Reshaping a nanobody against SdhE

The target was SdhE, an FAD assembly factor from Sphingobium. Its sequence, which may cover only one domain, was: MDQDQRLKRLEFRAWHRGTREADYLMGGFFDAHAPRWGEAEIAWFERLLEEDDVDIMAWAMDMQPVPQAFDGPLMQAMQVLDYVPLPGSPESRKH

The starting binder was a nanobody with this sequence: QVQLQESGGGLVQPGGSLRLSCAASGSTSSIIVMGWYRQAPGKQRELVAAILRKDKTEYADSVKGRFTISRDNAKNTVYLQMNSLKPEDTAVYYCTAFSFLGLAEYWGQGTQVTVSS

Predicted starting complex, target first:
Amino acid sequence: MDQDQRLKRLEFRAWHRGTREADYLMGGFFDAHAPRWGEAEIAWFERLLEEDDVDIMAWAMDMQPVPQAFDGPLMQAMQVLDYVPLPGSPESRKH
Amino acid sequence: QVQLQESGGGLVQPGGSLRLSCAASGSTSSIIVMGWYRQAPGKQRELVAAILRKDKTEYADSVKGRFTISRDNAKNTVYLQMNSLKPEDTAVYYCTAFSFLGLAEYWGQGTQVTVSS
Repeated sequence: MDQDQRLKRLEFRAWHRGTREADYLMGGFFDAHAPRWGEAEIAWFERLLEEDDVDIMAWAMDMQPVPQAFDGPLMQAMQVLDYVPLPGSPESRKH
Repeated sequence: QVQLQESGGGLVQPGGSLRLSCAASGSTSSIIVMGWYRQAPGKQRELVAAILRKDKTEYADSVKGRFTISRDNAKNTVYLQMNSLKPEDTAVYYCTAFSFLGLAEYWGQGTQVTVSS
């Protein structure tokens, strides 16, 4: 699967987690960061999305320690949560 | 529950400065963003500045370069330094604290800022 196909699959997976909260966190992160990703970042995110959403959310919100397998610059960026809409923002989501 | 207490508003001449403070207390662990909104008479409430996790900051275009938001985590306090104030900055300023996606929203009572000759 080439990188364009992998990115399209990742976009779909990130935005279709099954809850509004998980969609905004994973889908929002993808939309904000994926345009600058190479192979290492794509592979990292592919592995992340295989984990349970409860665990991903807890890592991203600093509610549980991040496993060594996911610790690093992308998780640090995910933990900023600046891609999640603020109240009163009329445009907050792309999909 | 989260309680927000604002201070530092008042009357100031154009070109002057004010520093707003907002102390947060209560169950603050779920808060991902704190900030300031303002509402002038007859206008809609608007975002002024926000400070997110990892100290990421965001500003309304109308205040960029003039206002600075900062945080003292030891005091659970957020500050808004307002420099080069203009009459159009006249408003009630509300401290805010929001959880993920704004599922919980906490607002202060507001502090009046008036910029007039």

The site on SdhE combined helices and loops. The helices supplied Arg20, Glu21, Tyr24, Leu25, Met57, Ala60, Met61, Gln79 and Val80, and the loops supplied Asp62, Met63 and the stretch from Leu81 to Gly88. Numbering runs sequentially along each chain and follows no antibody scheme.

All structures and binding effects here were computed, and none was tested by experiment. Each mutant was built from and compared with the best design so far, called the reference, which was initially the starting nanobody.

The first mutant had glycine in place of Phe100, in the binder's CDR3 loop. The phenylalanine had rested against the target's Glu21, Leu25, Met57, Met61, Leu81 and Val84. The predicted outcome was a large loss in binding, and the mutant could not be placed reliably on SdhE. Glycine has no side chain, so the mutation probably left a mostly hydrophobic patch uncovered while also loosening the loop.

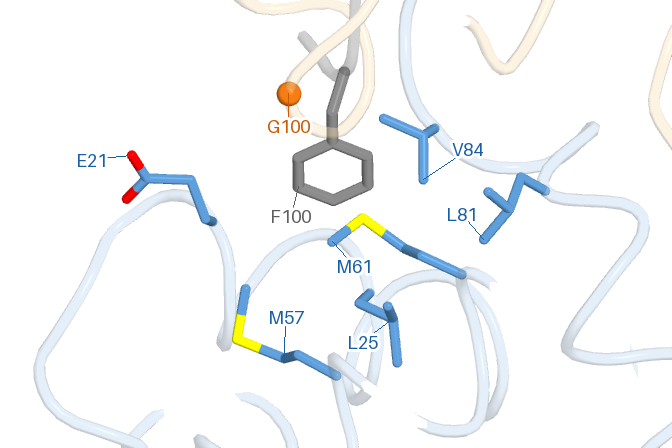
Glycine (orange) in place of Phe100 (gray), with target residues in blue, including Leu25, Met57, Met61 and Val84. The close-ups each come from a single predicted structure, whose polar contacts are dashed; the discussion ignores those that don't recur across predictions.

Next came lysine in place of Arg53, in CDR2. The arginine had hydrogen-bonded to the backbone of the target's Met61 and Gln79, formed a salt bridge with Asp62, and touched Met61, Val80 and Leu81. The computed verdict was a roughly equivalent binder, so the reference stayed. Lysine kept only the Val80 contact, while the binder's Tyr37 picked up the target's Gly88. Retaining a positive charge near Asp62 may have mattered more than the individual bonds.

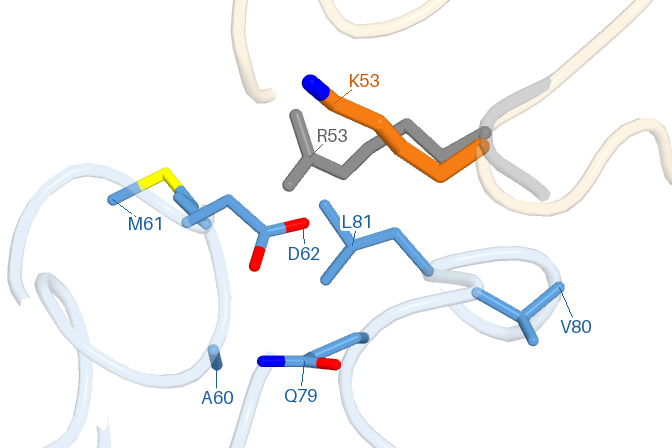
Lysine in place of Arg53, with the target's Met61, Asp62, Gln79 and Val80.

Isoleucine in place of Leu52 was paired with phenylalanine in place of Leu101. The binder's Leu52 had leaned on the target's Asp82, and Leu101 on Arg20, Glu21, Tyr24 and Val84. The predicted effect on binding was negative, and no dependable pose emerged. Both mutations kept the hydrophobic character, which suggested a problem of shape, though either could have been responsible.

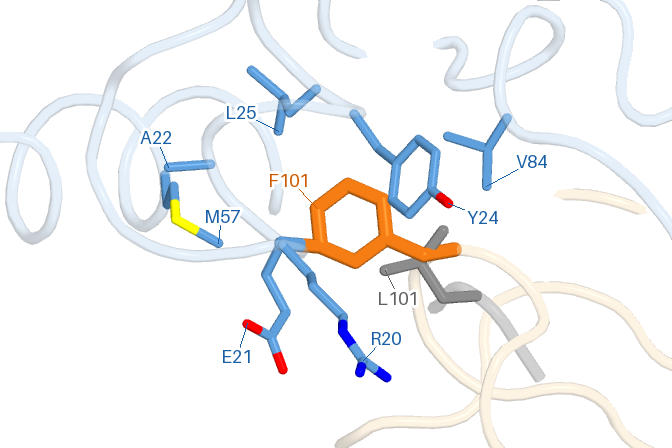
Phenylalanine in place of Leu101, with the target's Arg20, Glu21, Tyr24 and Val84.

Another mutant combined valine in place of Ala50 with valine in place of Glu105. The alanine, in CDR2, had grazed the target's Leu86, and the glutamate, in CDR3, had lain against Pro87. By prediction this was probably a far worse binder, and its position on the target was uncertain. Crowding near Leu86 or loss of the glutamate could each have contributed.

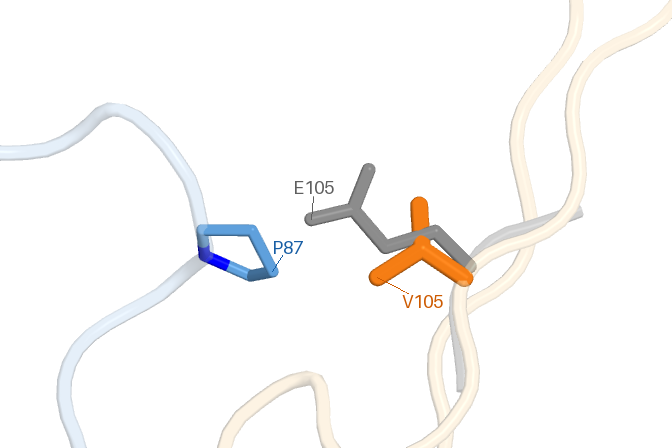
Valine in place of Glu105, with the target's Pro87.

Glycine in place of Ser30 came with tyrosine in place of Phe98. The serine, in CDR1, had made no lasting contact with SdhE, while the phenylalanine, in CDR3, had met the target's Pro87. In silico the pair raised affinity, and this mutant became the reference. Tyr98 stayed on Pro87, Gly30 brushed Met61 and Met63, and the pose shifted. The binder's Arg53 now bonded to the backbone of Ala60, Phe100 exchanged Leu81 for Tyr24, and Leu101 left Arg20 and Glu21 for Met61. The gain may have come from this reseating, but neither mutation could be credited alone.

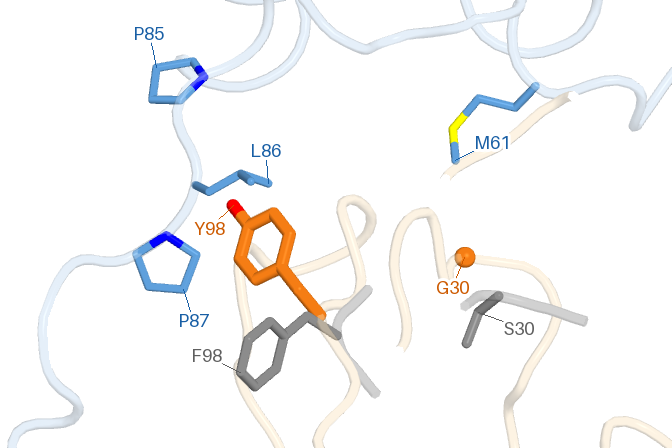
Tyrosine in place of Phe98 and glycine in place of Ser30, with the target's Met61, Pro85, Leu86 and Pro87.

Phenylalanine in place of Gly30 was then tried with isoleucine in place of Arg53. The glycine had been skimming the target's Met61 and Met63, and the arginine had bonded to Ala60, Gln79 and Asp62. The predicted consequence was greatly weakened binding, with no trustworthy pose. Isoleucine could not supply those polar bonds, and a ring at position 30 may have lacked room.

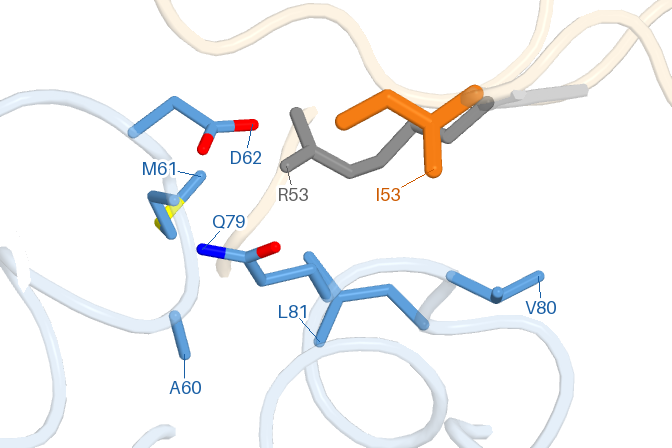
Isoleucine in place of Arg53, laid onto the reference pose, with the target's Ala60, Asp62 and Gln79.

Proline in place of Lys56 changed a CDR2 residue that had lain against the target's Asp82 and formed a salt bridge with it. The modeled outcome was a large loss, and the binder found no convincing position. Proline removed the charge and restricts the backbone, so it may have cost both the salt bridge and the local fold.

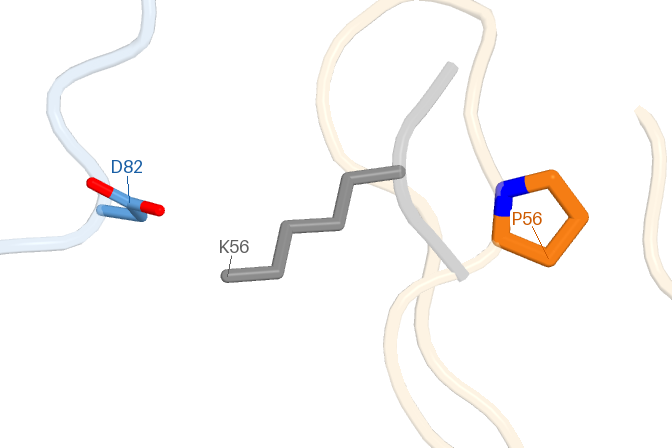
Proline in place of Lys56, laid onto the reference pose, with the target's Asp82.

Isoleucine in place of Leu103 altered a CDR3 side chain that had nestled against the target's Arg20, Glu21 and Tyr24. The predicted verdict was an impaired binder. Isoleucine only grazed Arg20 and Glu21 and no longer reached Tyr24. It branches closer to the backbone than leucine, which probably held its bulk away from the helix.

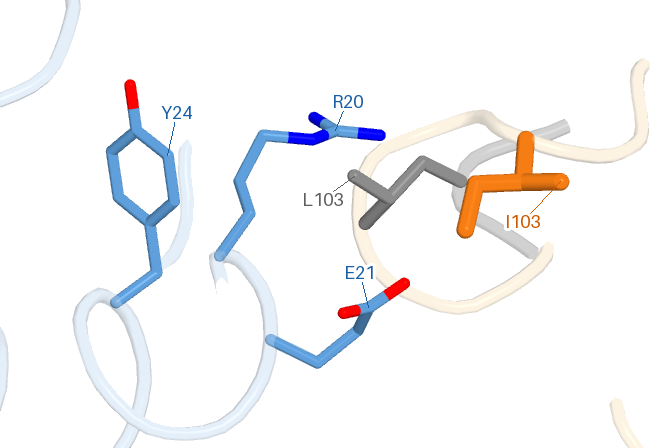
Isoleucine in place of Leu103, with the target's Arg20, Glu21 and Tyr24.

Valine in place of Glu105, the binder residue beside the target's Pro87, then returned on its own. The predicted effect was neutral, and the reference was kept. Valine still touched Pro87, although the binder's Phe100 lost Tyr24. That contact apparently needed no charge. It also made valine at position 50 the likelier cause of the earlier double mutant's loss, though the reference had since changed.

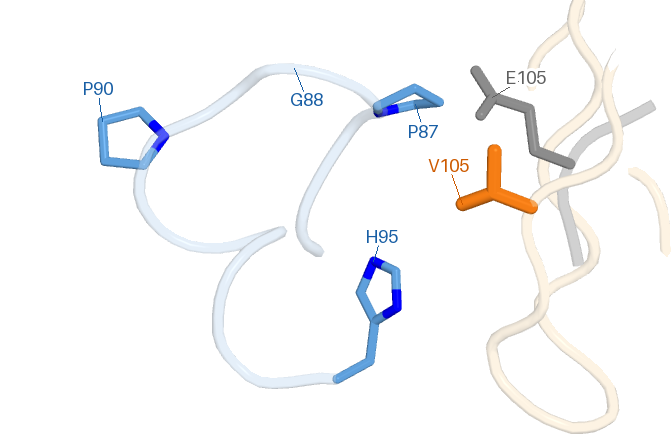
Valine in place of Glu105, with the target's Pro87, Gly88, Pro90 and His95.

Tyrosine in place of Lys56 was combined with phenylalanine in place of Tyr98. The lysine had paired with the target's Asp82, and Tyr98 had rested on Pro87. The models made this probably a worse binder. Tyr56 lay against Val80 with no salt bridge, Phe98 kept Pro87, and the pose moved. The binder's Arg53 switched a hydrogen bond from Ala60 back to Met61 and lost Val80 and Leu81. The missing charge was a plausible cause, but so was the reversal at position 98.

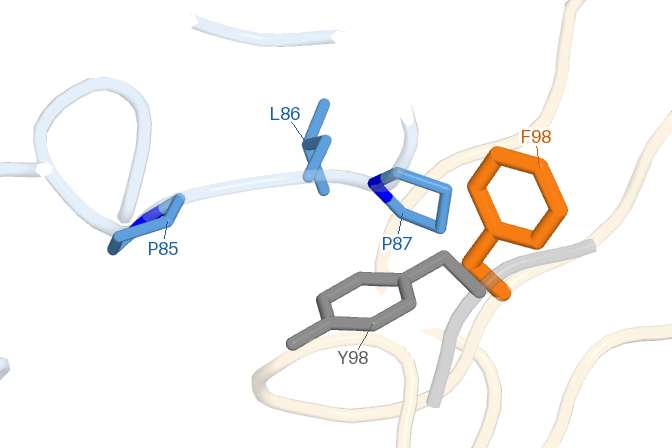
Phenylalanine in place of Tyr98, with the target's Pro85, Leu86 and Pro87.

Phenylalanine in place of Arg53 changed the binder's link to Asp62 and to the backbone of Ala60 and Gln79. In silico it lowered affinity sharply, and no reliable pose was found. A rigid, uncharged ring was probably a poor match for a carboxylate and backbone carbonyls.

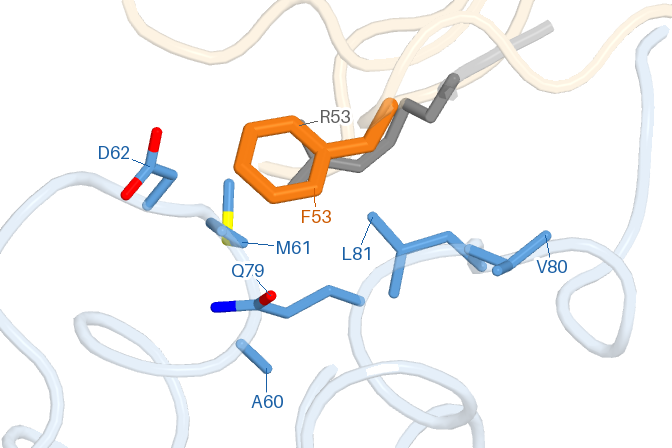
Phenylalanine in place of Arg53, with the target's Ala60, Met61, Asp62 and Gln79.

Proline in place of Arg53 replaced the same polar bonds, along with packing against the target's Met61, Val80 and Leu81. The predicted consequence was weakened binding. Proline touched only Leu81, while the binder's Leu52 lost Asp82 and Lys54 lost its salt bridge to Asp62. The disturbance thus seemed to spread along CDR2, although the contacts did not explain why proline cost less than phenylalanine.

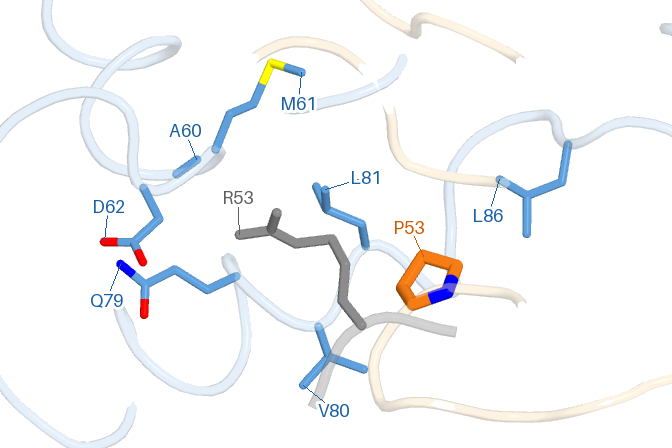
Proline in place of Arg53, with the target's Asp62, Gln79, Val80 and Leu81.

One position earlier, proline in place of Leu52 changed the residue leaning on the target's Asp82. The predicted outcome was a loss. Proline made no lasting contact, and the neighboring Arg53 gave up Val80 and its bonds to Ala60 and Gln79, bonding to Met61 instead. Leucine probably helped to position the arginine as well as touching SdhE itself.

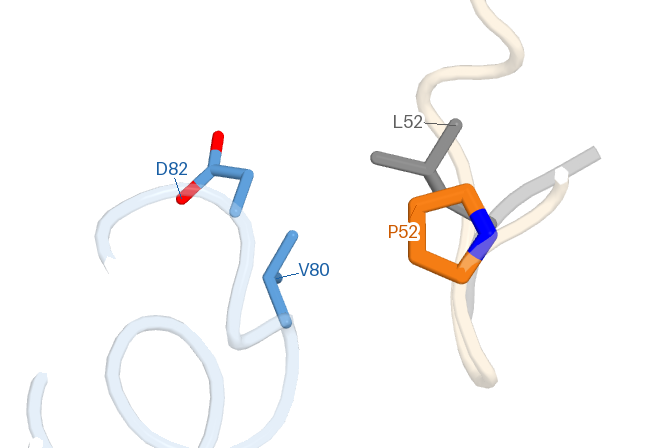
Proline in place of Leu52, with the target's Val80 and Asp82.

Tryptophan in place of Gly102 put a large ring at a CDR3 position that had lightly touched the target's Glu21. The computed verdict was an impaired binder. Tryptophan found no stable contact, and the binder's Leu52 lost Asp82. The loop may have depended on glycine's small size or backbone freedom.

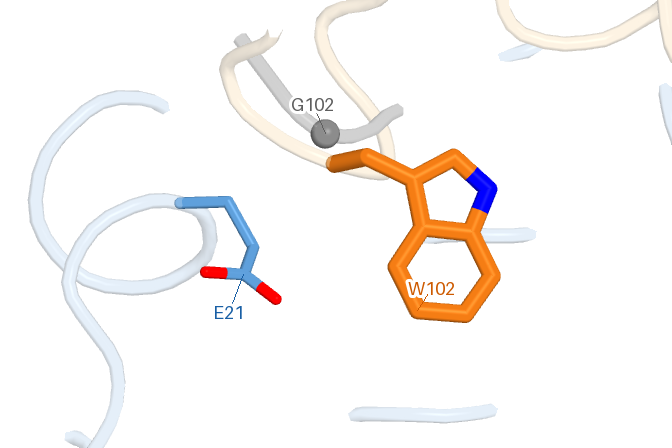
Tryptophan in place of Gly102, with the target's Glu21.

Leucine in place of Val33 lengthened a CDR1 side chain that had met the target's Leu86. The predicted effect on binding was positive, and the mutant became the reference. Leu33 kept that contact, and the binder's Ile32 now reached Leu86 too. The extra carbon probably gave a snugger hydrophobic fit around this target leucine.

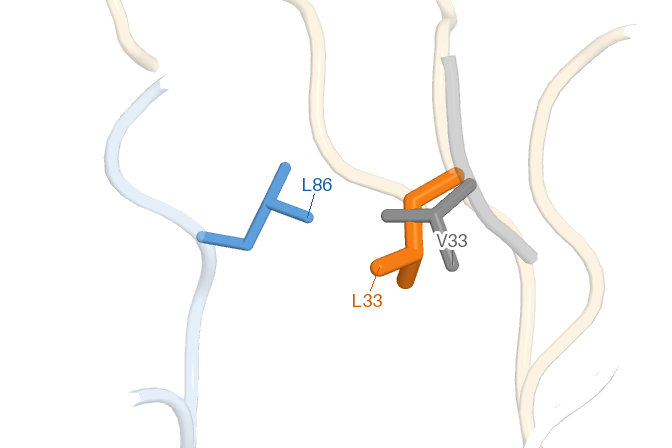
Leucine in place of Val33, with the target's Leu86.

Valine in place of Ala104 changed a CDR3 residue that had made no lasting contact with SdhE. The models rated this as probably a better binder, and it took over as the reference. Valine stayed clear of the target too, so the contacts did not explain the gain. It may have steadied the loop.

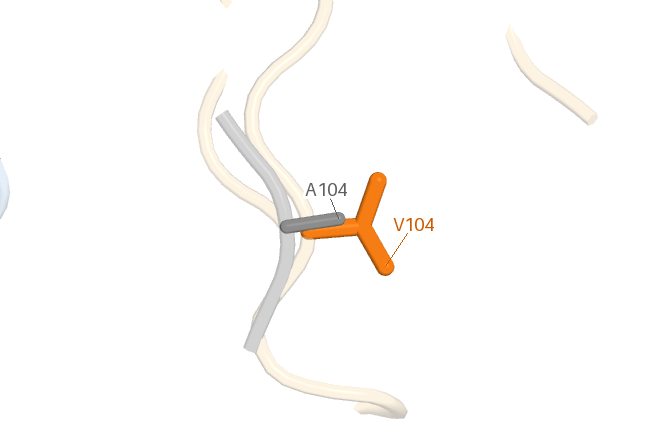
Valine in place of Ala104, with no target residue near enough to be drawn.

Leucine in place of Arg53 was tried on this reference, where the arginine still bonded to the target's Ala60, Gln79 and Asp62. In silico it lowered affinity by a wide margin. Leucine touched only Met61, while the binder's Lys54 gained a hydrogen bond to Gln79 and Lys56 reached Val80. Since lysine was the only tolerated replacement at position 53, a long, positively charged side chain seemed to be what mattered.

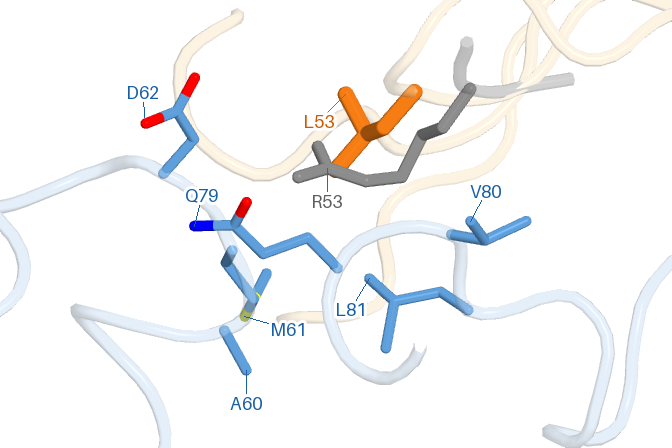
Leucine in place of Arg53, with the target's Met61, Asp62, Gln79 and Val80.

Alanine in place of Gly102 came with tryptophan in place of Leu103. By now the glycine's backbone was hydrogen-bonded to the target's Glu21, and the leucine lay against Arg20, Glu21 and Tyr24. The predicted consequence was much weaker binding. Ala102 made no lasting contact, Trp103 kept only Arg20 and Tyr24, and the binder's Phe100 lost Met57, though Lys54 gained a bond to Gln79. Added bulk at either position may have pushed CDR3 away from Glu21.

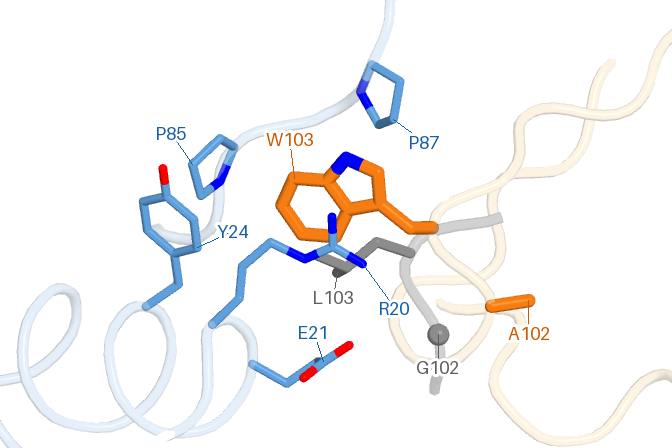
Tryptophan in place of Leu103 and alanine in place of Gly102, with the target's Arg20, Glu21 and Tyr24.

Leucine in place of Gly30 was paired with histidine in place of Lys54. The glycine had brushed the target's Met61, and the lysine had formed a salt bridge with Asp62 while touching Gln79 and Val80. The predicted outcome was a large loss. Leu30 settled on Met61, and His54 touched Gln76, Gln79 and Val80 but made no salt bridge. The binder's Tyr98 gained a bond to the backbone of Pro85, while Leu101 lost Met61 and Met63 and Leu103 lost Arg20. The missing charge, displacement of CDR3 by Leu30, or both could have been responsible.

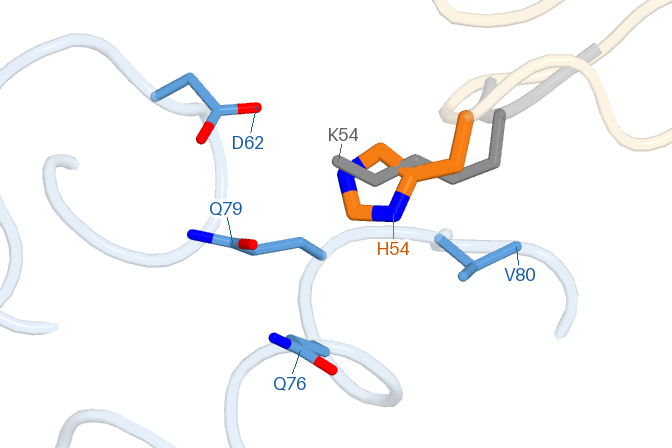
Histidine in place of Lys54, with the target's Asp62, Gln76, Gln79 and Val80.

The best design overall carried glycine in place of Ser30, leucine in place of Val33, tyrosine in place of Phe98 and valine in place of Ala104. It was predicted to bind far better than the starting nanobody, with moderate confidence in the modeled interface. Its sequence was: QVQLQESGGGLVQPGGSLRLSCAASGSTSGIILMGWYRQAPGKQRELVAAILRKDKTEYADSVKGRFTISRDNAKNTVYLQMNSLKPEDTAVYYCTAYSFLGLVEYWGQGTQVTVSS

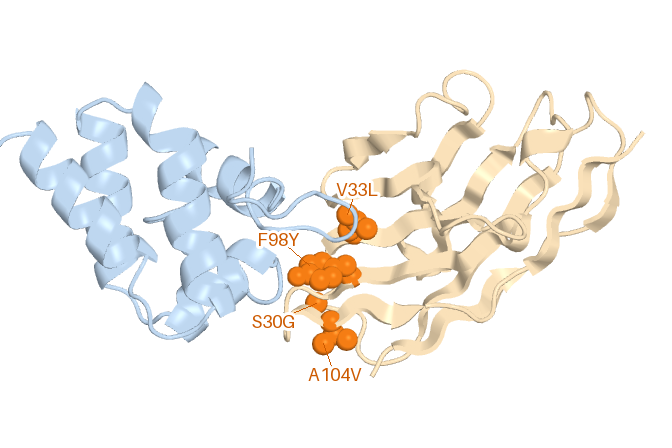
The whole final complex, with SdhE in pale blue, the nanobody in pale orange and the side chains that differ from the start as orange spheres.

The predictions favored a binder that met SdhE with both hydrophobic packing and positive charge. In CDR3, they favored a large nonpolar side chain like Phe100 over the target's Tyr24, Leu25, Met57, Met61 and Val84, followed by Leu101 near the methionines, glycine at 102 beside Glu21, and leucine at 103 against Arg20 and Tyr24. In CDR2, they favored arginine or possibly lysine at 53, supported by Leu52. Lys54 and Lys56 faced the target's Asp62 and Asp82, although the value of their charges was never isolated. Along the target's Leu86 and Pro87, the preferred arrangement was leucine at 33 and tyrosine at 98, the latter gained together with glycine at 30. Valine was favored at 104 without direct contact, and position 105 tolerated losing its charge.

The models argued against stripping the side chain from position 100, putting a nonpolar residue at 53, introducing proline at 52, 53 or 56, enlarging Gly102, or reshaping Leu103. Larger residues at 30 and 50 also looked risky, though they were tried only alongside other mutations.